Side-chain substitutions in a minibinder against a Phenylobacterium protein

The target was a type I secretion C-terminal target domain-containing protein from Phenylobacterium sp., possibly a single domain of it: MLTSNRYADTLTGGVGADTLNAGQGPDKLTGGAGADAFVFKAMPWNAGHIRDFAVGVDTLDLRPLFAAIGYRGRDPIAEGYLKLQSDGHGGTVVLIDRDGFGAADLWATTITTLDGVTPSSLRPSDWLFN

The starting design was a 71-residue minibinder: DVIERRVPNAYLRPDGSGYEPVYFRVRKPSSLPYWTVTPEDGGPEVEAADAAELKAKQREYVEAVRAAAAQ

Structure prediction before any mutation:
Amino acid sequence: MLTSNRYADTLTGGVGADTLNAGQGPDKLTGGAGADAFVFKAMPWNAGHIRDFAVGVDTLDLRPLFAAIGYRGRDPIAEGYLKLQSDGHGGTVVLIDRDGFGAADLWATTITTLDGVTPSSLRPSDWLFN
Amino acid sequence: DVIERRVPNAYLRPDGSGYEPVYFRVRKPSSLPYWTVTPEDGGPEVEAADAAELKAKQREYVEAVRAAAAQ
Repeated sequence: MLTSNRYADTLTGGVGADTLNAGQGPDKLTGGAGADAFVFKAMPWNAGHIRDFAVGVDTLDLRPLFAAIGYRGRDPIAEGYLKLQSDGHGGTVVLIDRDGFGAADLWATTITTLDGVTPSSLRPSDWLFN
Repeated sequence: DVIERRVPNAYLRPDGSGYEPVYFRVRKPSSLPYWTVTPEDGGPEVEAADAAELKAKQREYVEAVRAAAAQ
């Protein structure tokens, strides 16, 4: 298990299934080979990148973050809590809206960018949320 | 003066193969008492009086597009 702090860090998992804990700064995370988990416990003050996210193999583990904001639903995309945006370069910007389609939070906040992964390639199995 | 932002939404394709993005242009000119919400796919621009209506209009449009895709 690898854990980042509040500053910009580079974390590399290597071979095998790894757990990489994202910090609150603009980290650069590389899972390497194997089914890796990228864990977000809080909204970062500045979002980083996951450089090698493998669709259908790796996961974004958003359970701690969603627990912290009180989300307990079954479909965070449909409920507006999780948002996906093309980064214009073949990647996906991942954003969280703290209250989904609620009125308290106008704009979603970027938590990371998945380099080289299009929004259309992602599927529900790529994230854990509760 | 105007606030303008590209707002992403998405739905899961009916066959489960992946997510389909639905982008909106959201604008609030200081000269108007309302927001405008415009789907980037060519759907109709609508007005929203406040943040709740702004988000409700986006949700409604995305659900309609997903339902149409399920046909």

The site on the target comprised a strand segment from K83 to S86, a loop from D97 to W107, and a patch including I77 and the stretch from S120 to W127. The binder approached it with three strands and a helix. All structures and binding effects described here were computed, and none was measured. Each candidate was made from, and compared with, the best design so far, called the reference.

(1) The first candidate combined R to L at position 13 with L to D at position 32, both in binder loops. R13 had hydrogen-bonded to the backbone of target S120, while L32 had no lasting contact. The predicted effect on binding was favorable, and this became the reference. Neither new residue engaged the target, but binder A10 gained target L84, and the backbone bonding of binder Y19 shifted from target L122 to P119 and S120. The gain could not be assigned to either substitution.

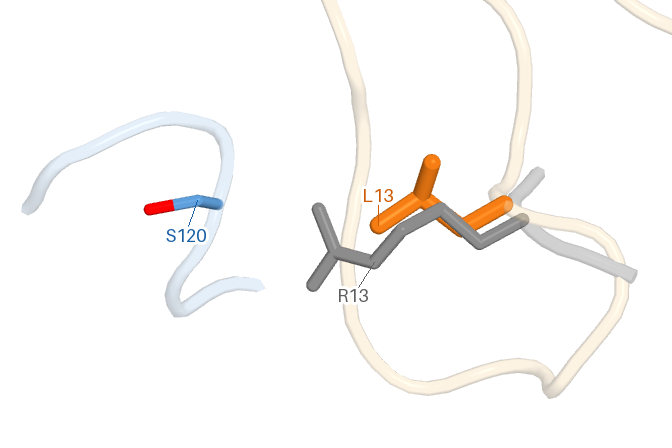
R to L at position 13 near target S120, with the old side chain gray, the new one orange and target residues blue. Throughout, dashed lines are the polar contacts of just the one model drawn; the discussion ignores those that don't recur across predictions.

(2) P to N at position 8 accompanied Y to P at position 23. P8 had rested on target Q85 and L95, and Y23 on Q85, with a hydrogen bond to the S86 backbone. Under this pair, predicted affinity moved downward. N8 hydrogen-bonded to Q85 but left L95, and P23 lost touch with the target. Removing the aromatic ring, or placing proline in a strand, may have outweighed the new bond.

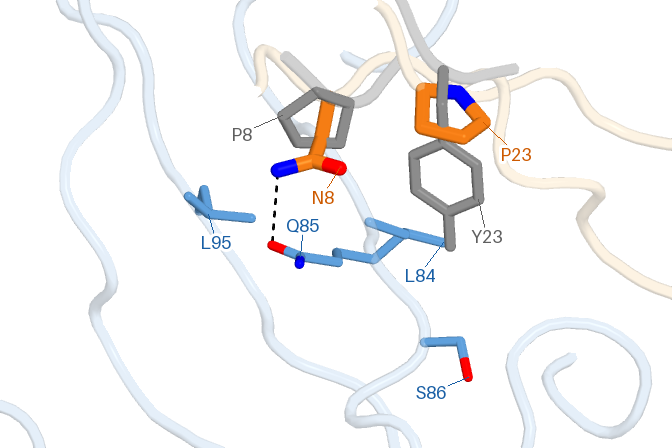
P to N at position 8 and Y to P at position 23, with target L84, Q85, S86 and L95.

(3) A to R at position 51 replaced a helix residue that only grazed target A103 and L106. The variant was predicted to be affinity-enhancing and became the reference. R51 packed against both residues and hydrogen-bonded to the backbone of A103 and A104, although binder K55 lost its salt bridge to target D99. Arginine probably suited this loop because its long side chain could deliver donors to exposed carbonyls.

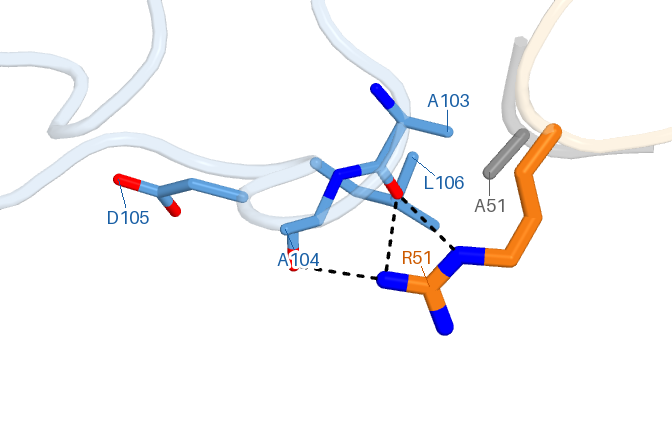
A to R at position 51, beside target A103 to L106.

(4) N to Y at position 9 came with L to R at position 13, restoring the original arginine. N9 had hydrogen-bonded to target K83 and touched F101, whereas L13 had no stable partner. Introduced together, these were a predicted improvement for binding and were carried forward. Y9 packed against K83 and F101, while R13 merely brushed S120. An aromatic ring between the lysine chain and the phenylalanine was the likelier cause, though it was not tested alone.

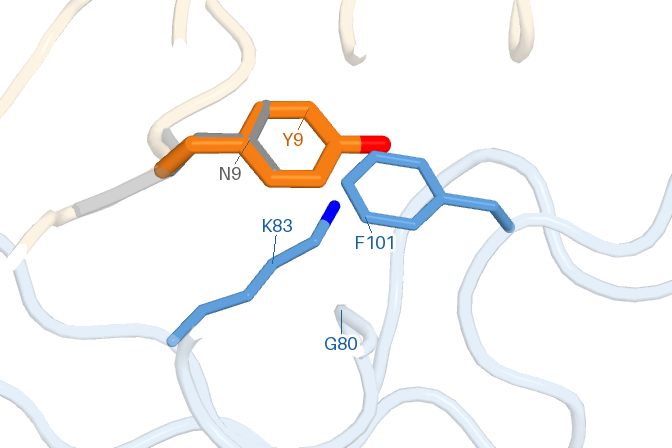
N to Y at position 9, with target G80, K83 and F101.

(5) S to E at position 17 altered a loop residue in faint contact with target S120 and L122. With it, the complex was expected to be about as stable as before, and the reference was kept. E17 only skimmed L122, and a new backbone bond from binder G18 to L122 brought no evident benefit.

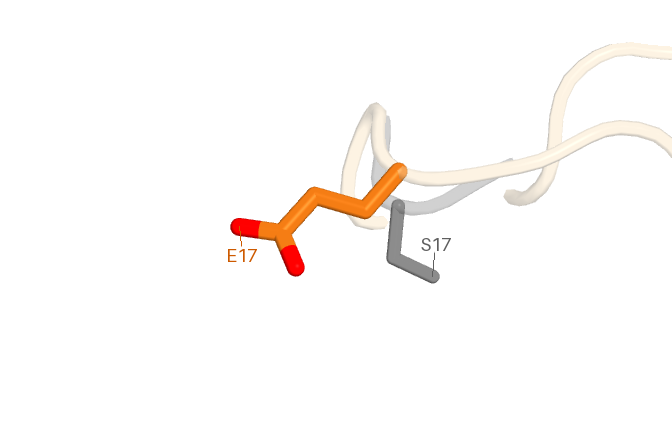
S to E at position 17, with no target residue near enough to be drawn.

(6) P to W at position 8 was paired with R to P at position 51. P8 had lain against target Q85, and R51 had held the loop at A103, A104 and L106. The computed effect on binding was strongly detrimental. W8 spread over target I77 and K83 to Q85, but binder A10 and Y19 lost target L84, and P51 kept only L106. The bulky ring may have displaced its neighbors, while proline could not supply the arginine's hydrogen bonds.

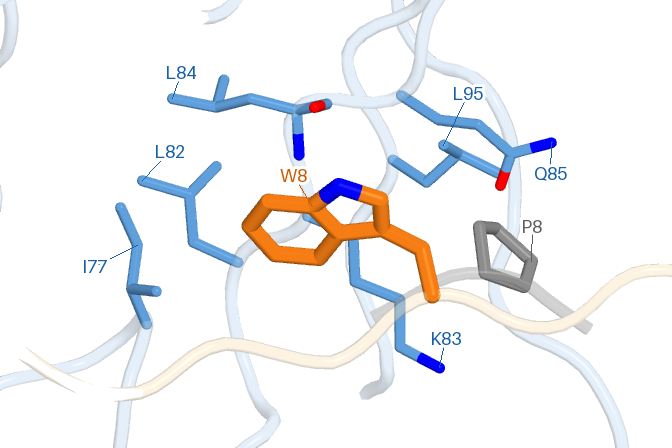
P to W at position 8, with target I77, L82 to Q85 and L95.

(7) R to I at position 13 joined S to T at position 17. Both old residues had grazed target S120, and S17 also L122. Predicted affinity hardly moved, so the reference stood. I13 made no persistent contact and T17 remained marginal, suggesting that this binder loop contributed little directly.

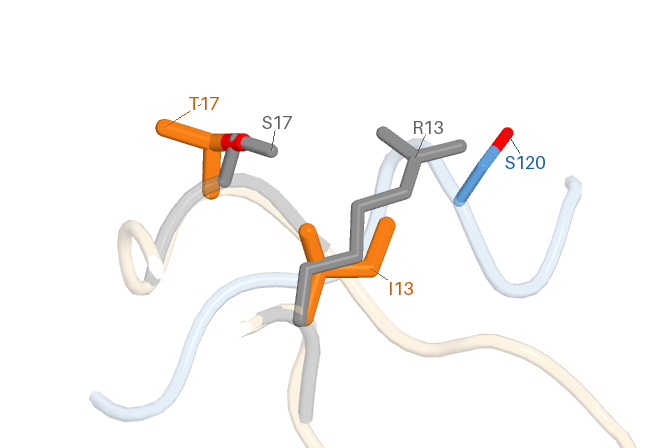
S to T at position 17 and R to I at position 13, near target S120.

(8) R to Q at position 59 changed a helix residue lying against target F101. The variant was predicted to be affinity-preserving and was not adopted. Q59 packed on the same ring, so the contact apparently did not require a positive charge.

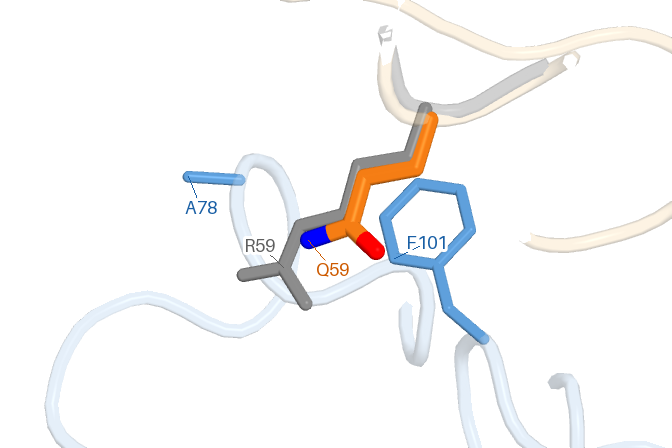
R to Q at position 59, with target A78 and F101.

(9) V to A at position 7 accompanied L to F at position 54. V7 had packed against target W107, and L54 against L106. Together they were a large predicted setback for binding. F54 reached both residues, but A7 scarcely met W107 and binder W35 lost it. Binder K55 also came close to the like charge of target K83. The redistributed bulk probably spoiled the fit around the tryptophan.

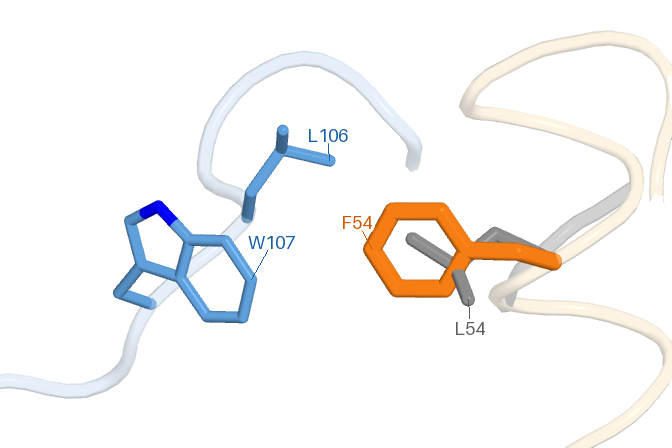
L to F at position 54, with target L106 and W107.

(10) Y to E at position 9 was combined with A to W at position 10. Y9 had contacted target K83 and F101, and A10 had contacted L84. The complex was expected to be much less stable. No reliable binding arrangement emerged, so new contacts could not be described. Loss of the tyrosine ring and crowding at position 10 were both possible causes.

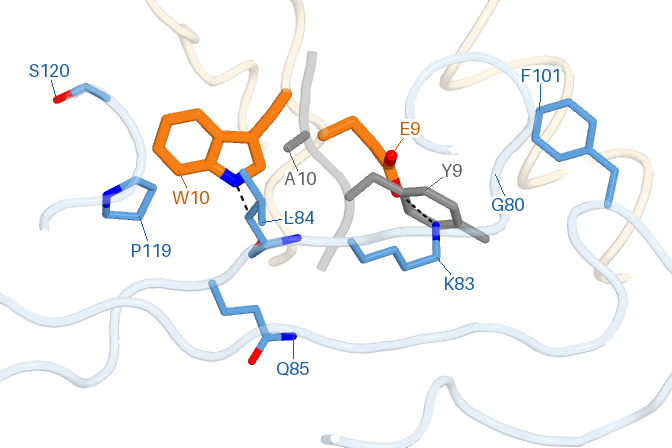
Y to E at position 9 and A to W at position 10, with nearby target residues including K83, L84 and F101.

(11) E to M at position 20 replaced a strand residue with no regular target partner. The predicted effect on binding was essentially neutral, and the reference remained. M20 found no partner either, which probably explained the indifference.

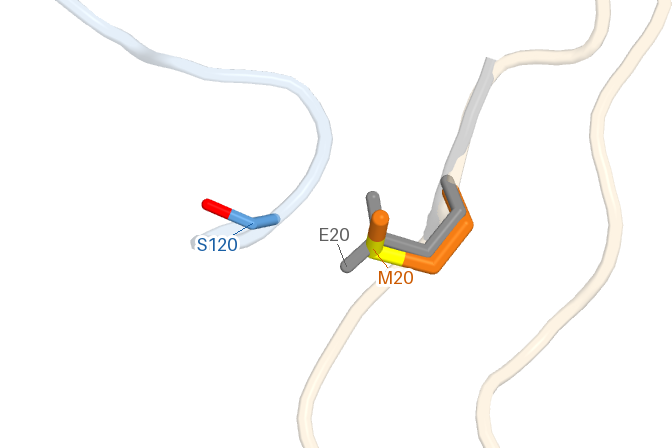
E to M at position 20, near target S120.

(12) R to N at position 5 came with W to Y at position 35. Both old residues had packed against target W107, and W35 also against L106. Under these substitutions, modelled affinity fell sharply. Neither replacement held the target, and binder I3, V7 and V26 lost W107 too. The smaller side chains seemed to undo a cluster whose members depended on one another.

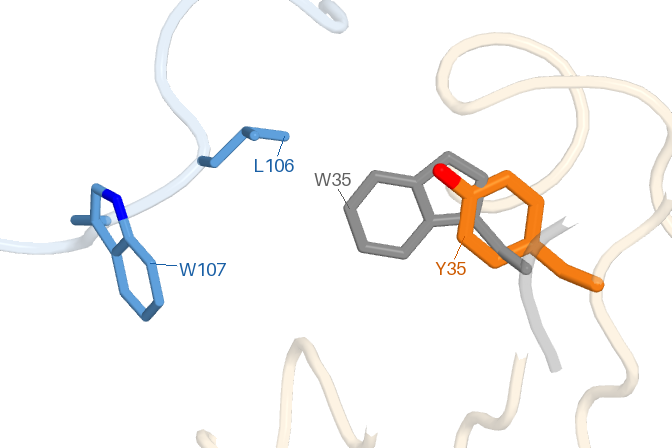
W to Y at position 35, with target L106 and W107.

(13) Y to D at position 9 was paired with R to A at position 51. Y9 had lain on target K83 and F101, and R51 on A103 and L106, with bonds to the loop backbone. The variant was predicted to be strongly affinity-lowering. D9 formed a salt bridge with K83 but abandoned F101, and A51 retained only A103. Although binder K55 also regained target D99, the charge pairs apparently could not replace the lost packing and hydrogen bonds.

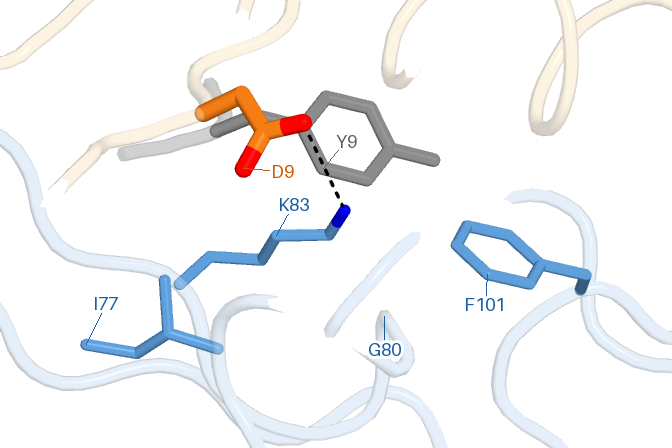
Y to D at position 9, with target I77, G80, K83 and F101.

(14) R to D at position 6 joined A to I at position 52. R6 had lightly touched target Q85, and A52 had done the same to A103. The pair was a major setback for predicted binding. D6 had no steady contact and I52 stayed peripheral, while binder W35 lost target W107 and binder R51 lost packing on A103. The substituted residues' own contacts did not explain so large a decline.

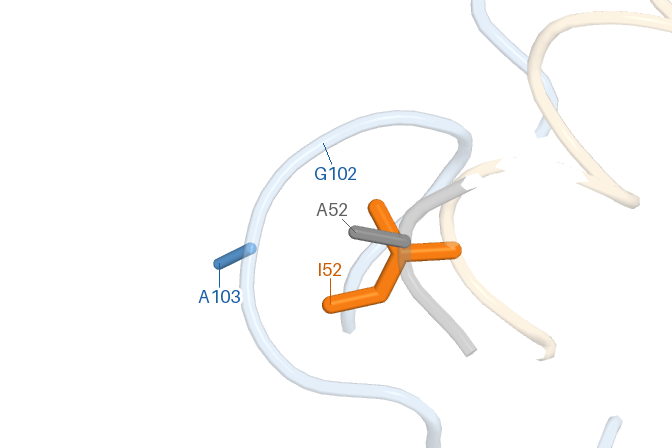
A to I at position 52, with target G102 and A103.

(15) R to A at position 13 accompanied P to E at position 21. R13 had brushed target S120, and P21 had rested on P119. The modelled complex was about as stable as before, leaving the reference in place. A13 lost contact, while E21 kept P119 and hydrogen-bonded to the backbone of target S86. The cost of removing that polar group from water may have offset the bond.

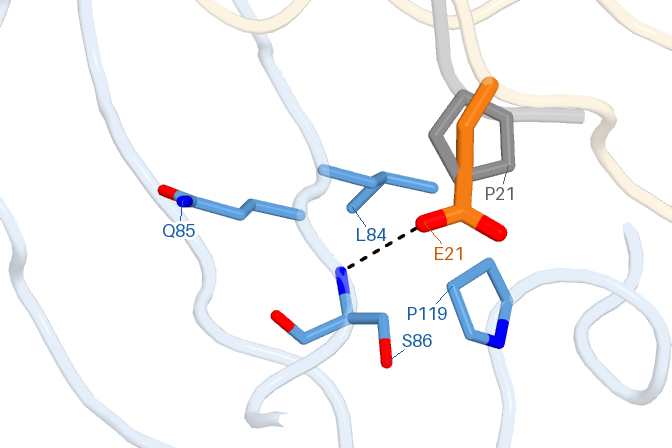
P to E at position 21, with target L84, Q85, S86 and P119.

(16) Y to I at position 19 replaced a residue nestled among target I77, L84, L122, R123, P124 and W127, with hydrogen bonds to W127 and the backbone of P119 and S120. The predicted effect on binding was severely detrimental. I19 retained only L84, and binder A10 and P21 also lost their contacts. Hydrophobicity alone seemed insufficient in a pocket that suited the tyrosine's reach, flat ring and hydroxyl.

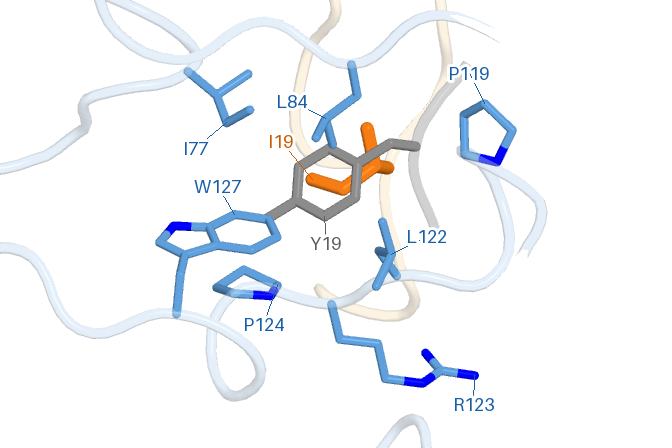
Y to I at position 19, with target I77, L84, P119, L122, R123, P124 and W127.

(17) V to L at position 7 was combined with R to W at position 13. V7 had packed against target W107, and R13 had grazed S120. Computed affinity dropped steeply. L7 touched both L106 and W107, but binder V26 lost W107, and W13 found no stable partner. Since position 13 had tolerated other residues, a poor leucine fit was plausible, though an effect of the tryptophan was not excluded.

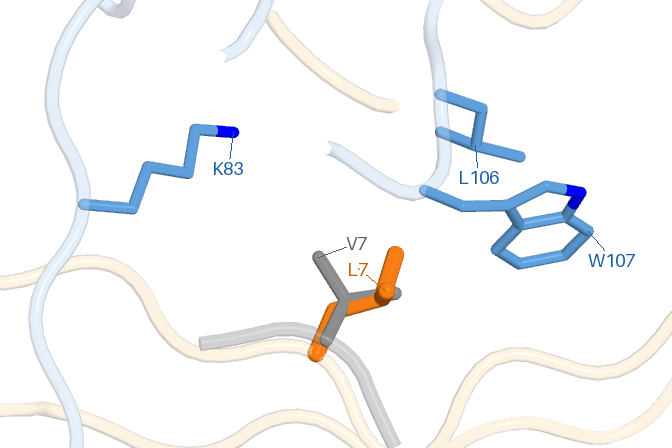
V to L at position 7, with target K83, L106 and W107.

The best design was candidate 4, predicted to bind far better than the start and with a confidently modelled interface. Its net substitutions were N to Y at position 9, L to D at position 32 and A to R at position 51.

Its sequence was: DVIERRVPYAYLRPDGSGYEPVYFRVRKPSSDPYWTVTPEDGGPEVEAADRAELKAKQREYVEAVRAAAAQ

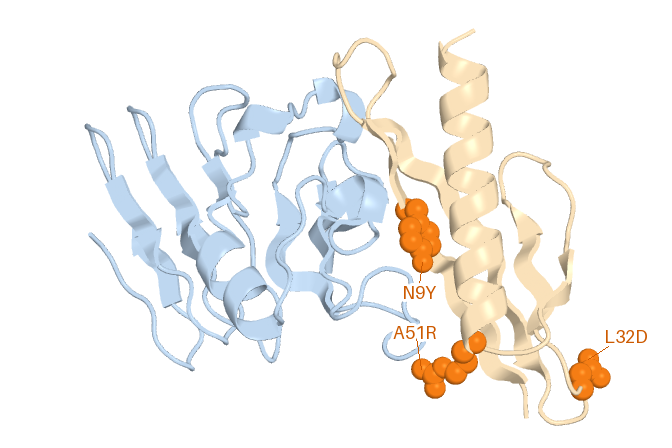
The final complex, with the target pale blue, the binder pale orange and side chains differing from the start as orange spheres.

The predictions favored a binder that held several parts of this target together. The pocket lined by target I77, L84 and L122 to W127 preferred tyrosine to isoleucine at binder position 19. Target L106 and W107 were best served by a close-fitting cluster of binder I3, R5, V7, V26, W35 and L54. The target loop suited long hydrogen-bond donors, with binder R51 at the A103 and A104 backbone, and binder K55 at D97 and the backbone of G100, G102 and D105. Target K83 and F101 appeared to favor an aromatic residue at position 9, with binder P8, A10 and Y23 covering the adjoining strand.

Positions 13, 17, 20, 21 and 59 accepted some substitutions with little predicted change. The predictions disfavored candidates that resized residues around target W107, put tryptophan at position 8 or 10, put an acid at position 9, or removed R51, although these changes all came in pairs and their separate costs remained uncertain.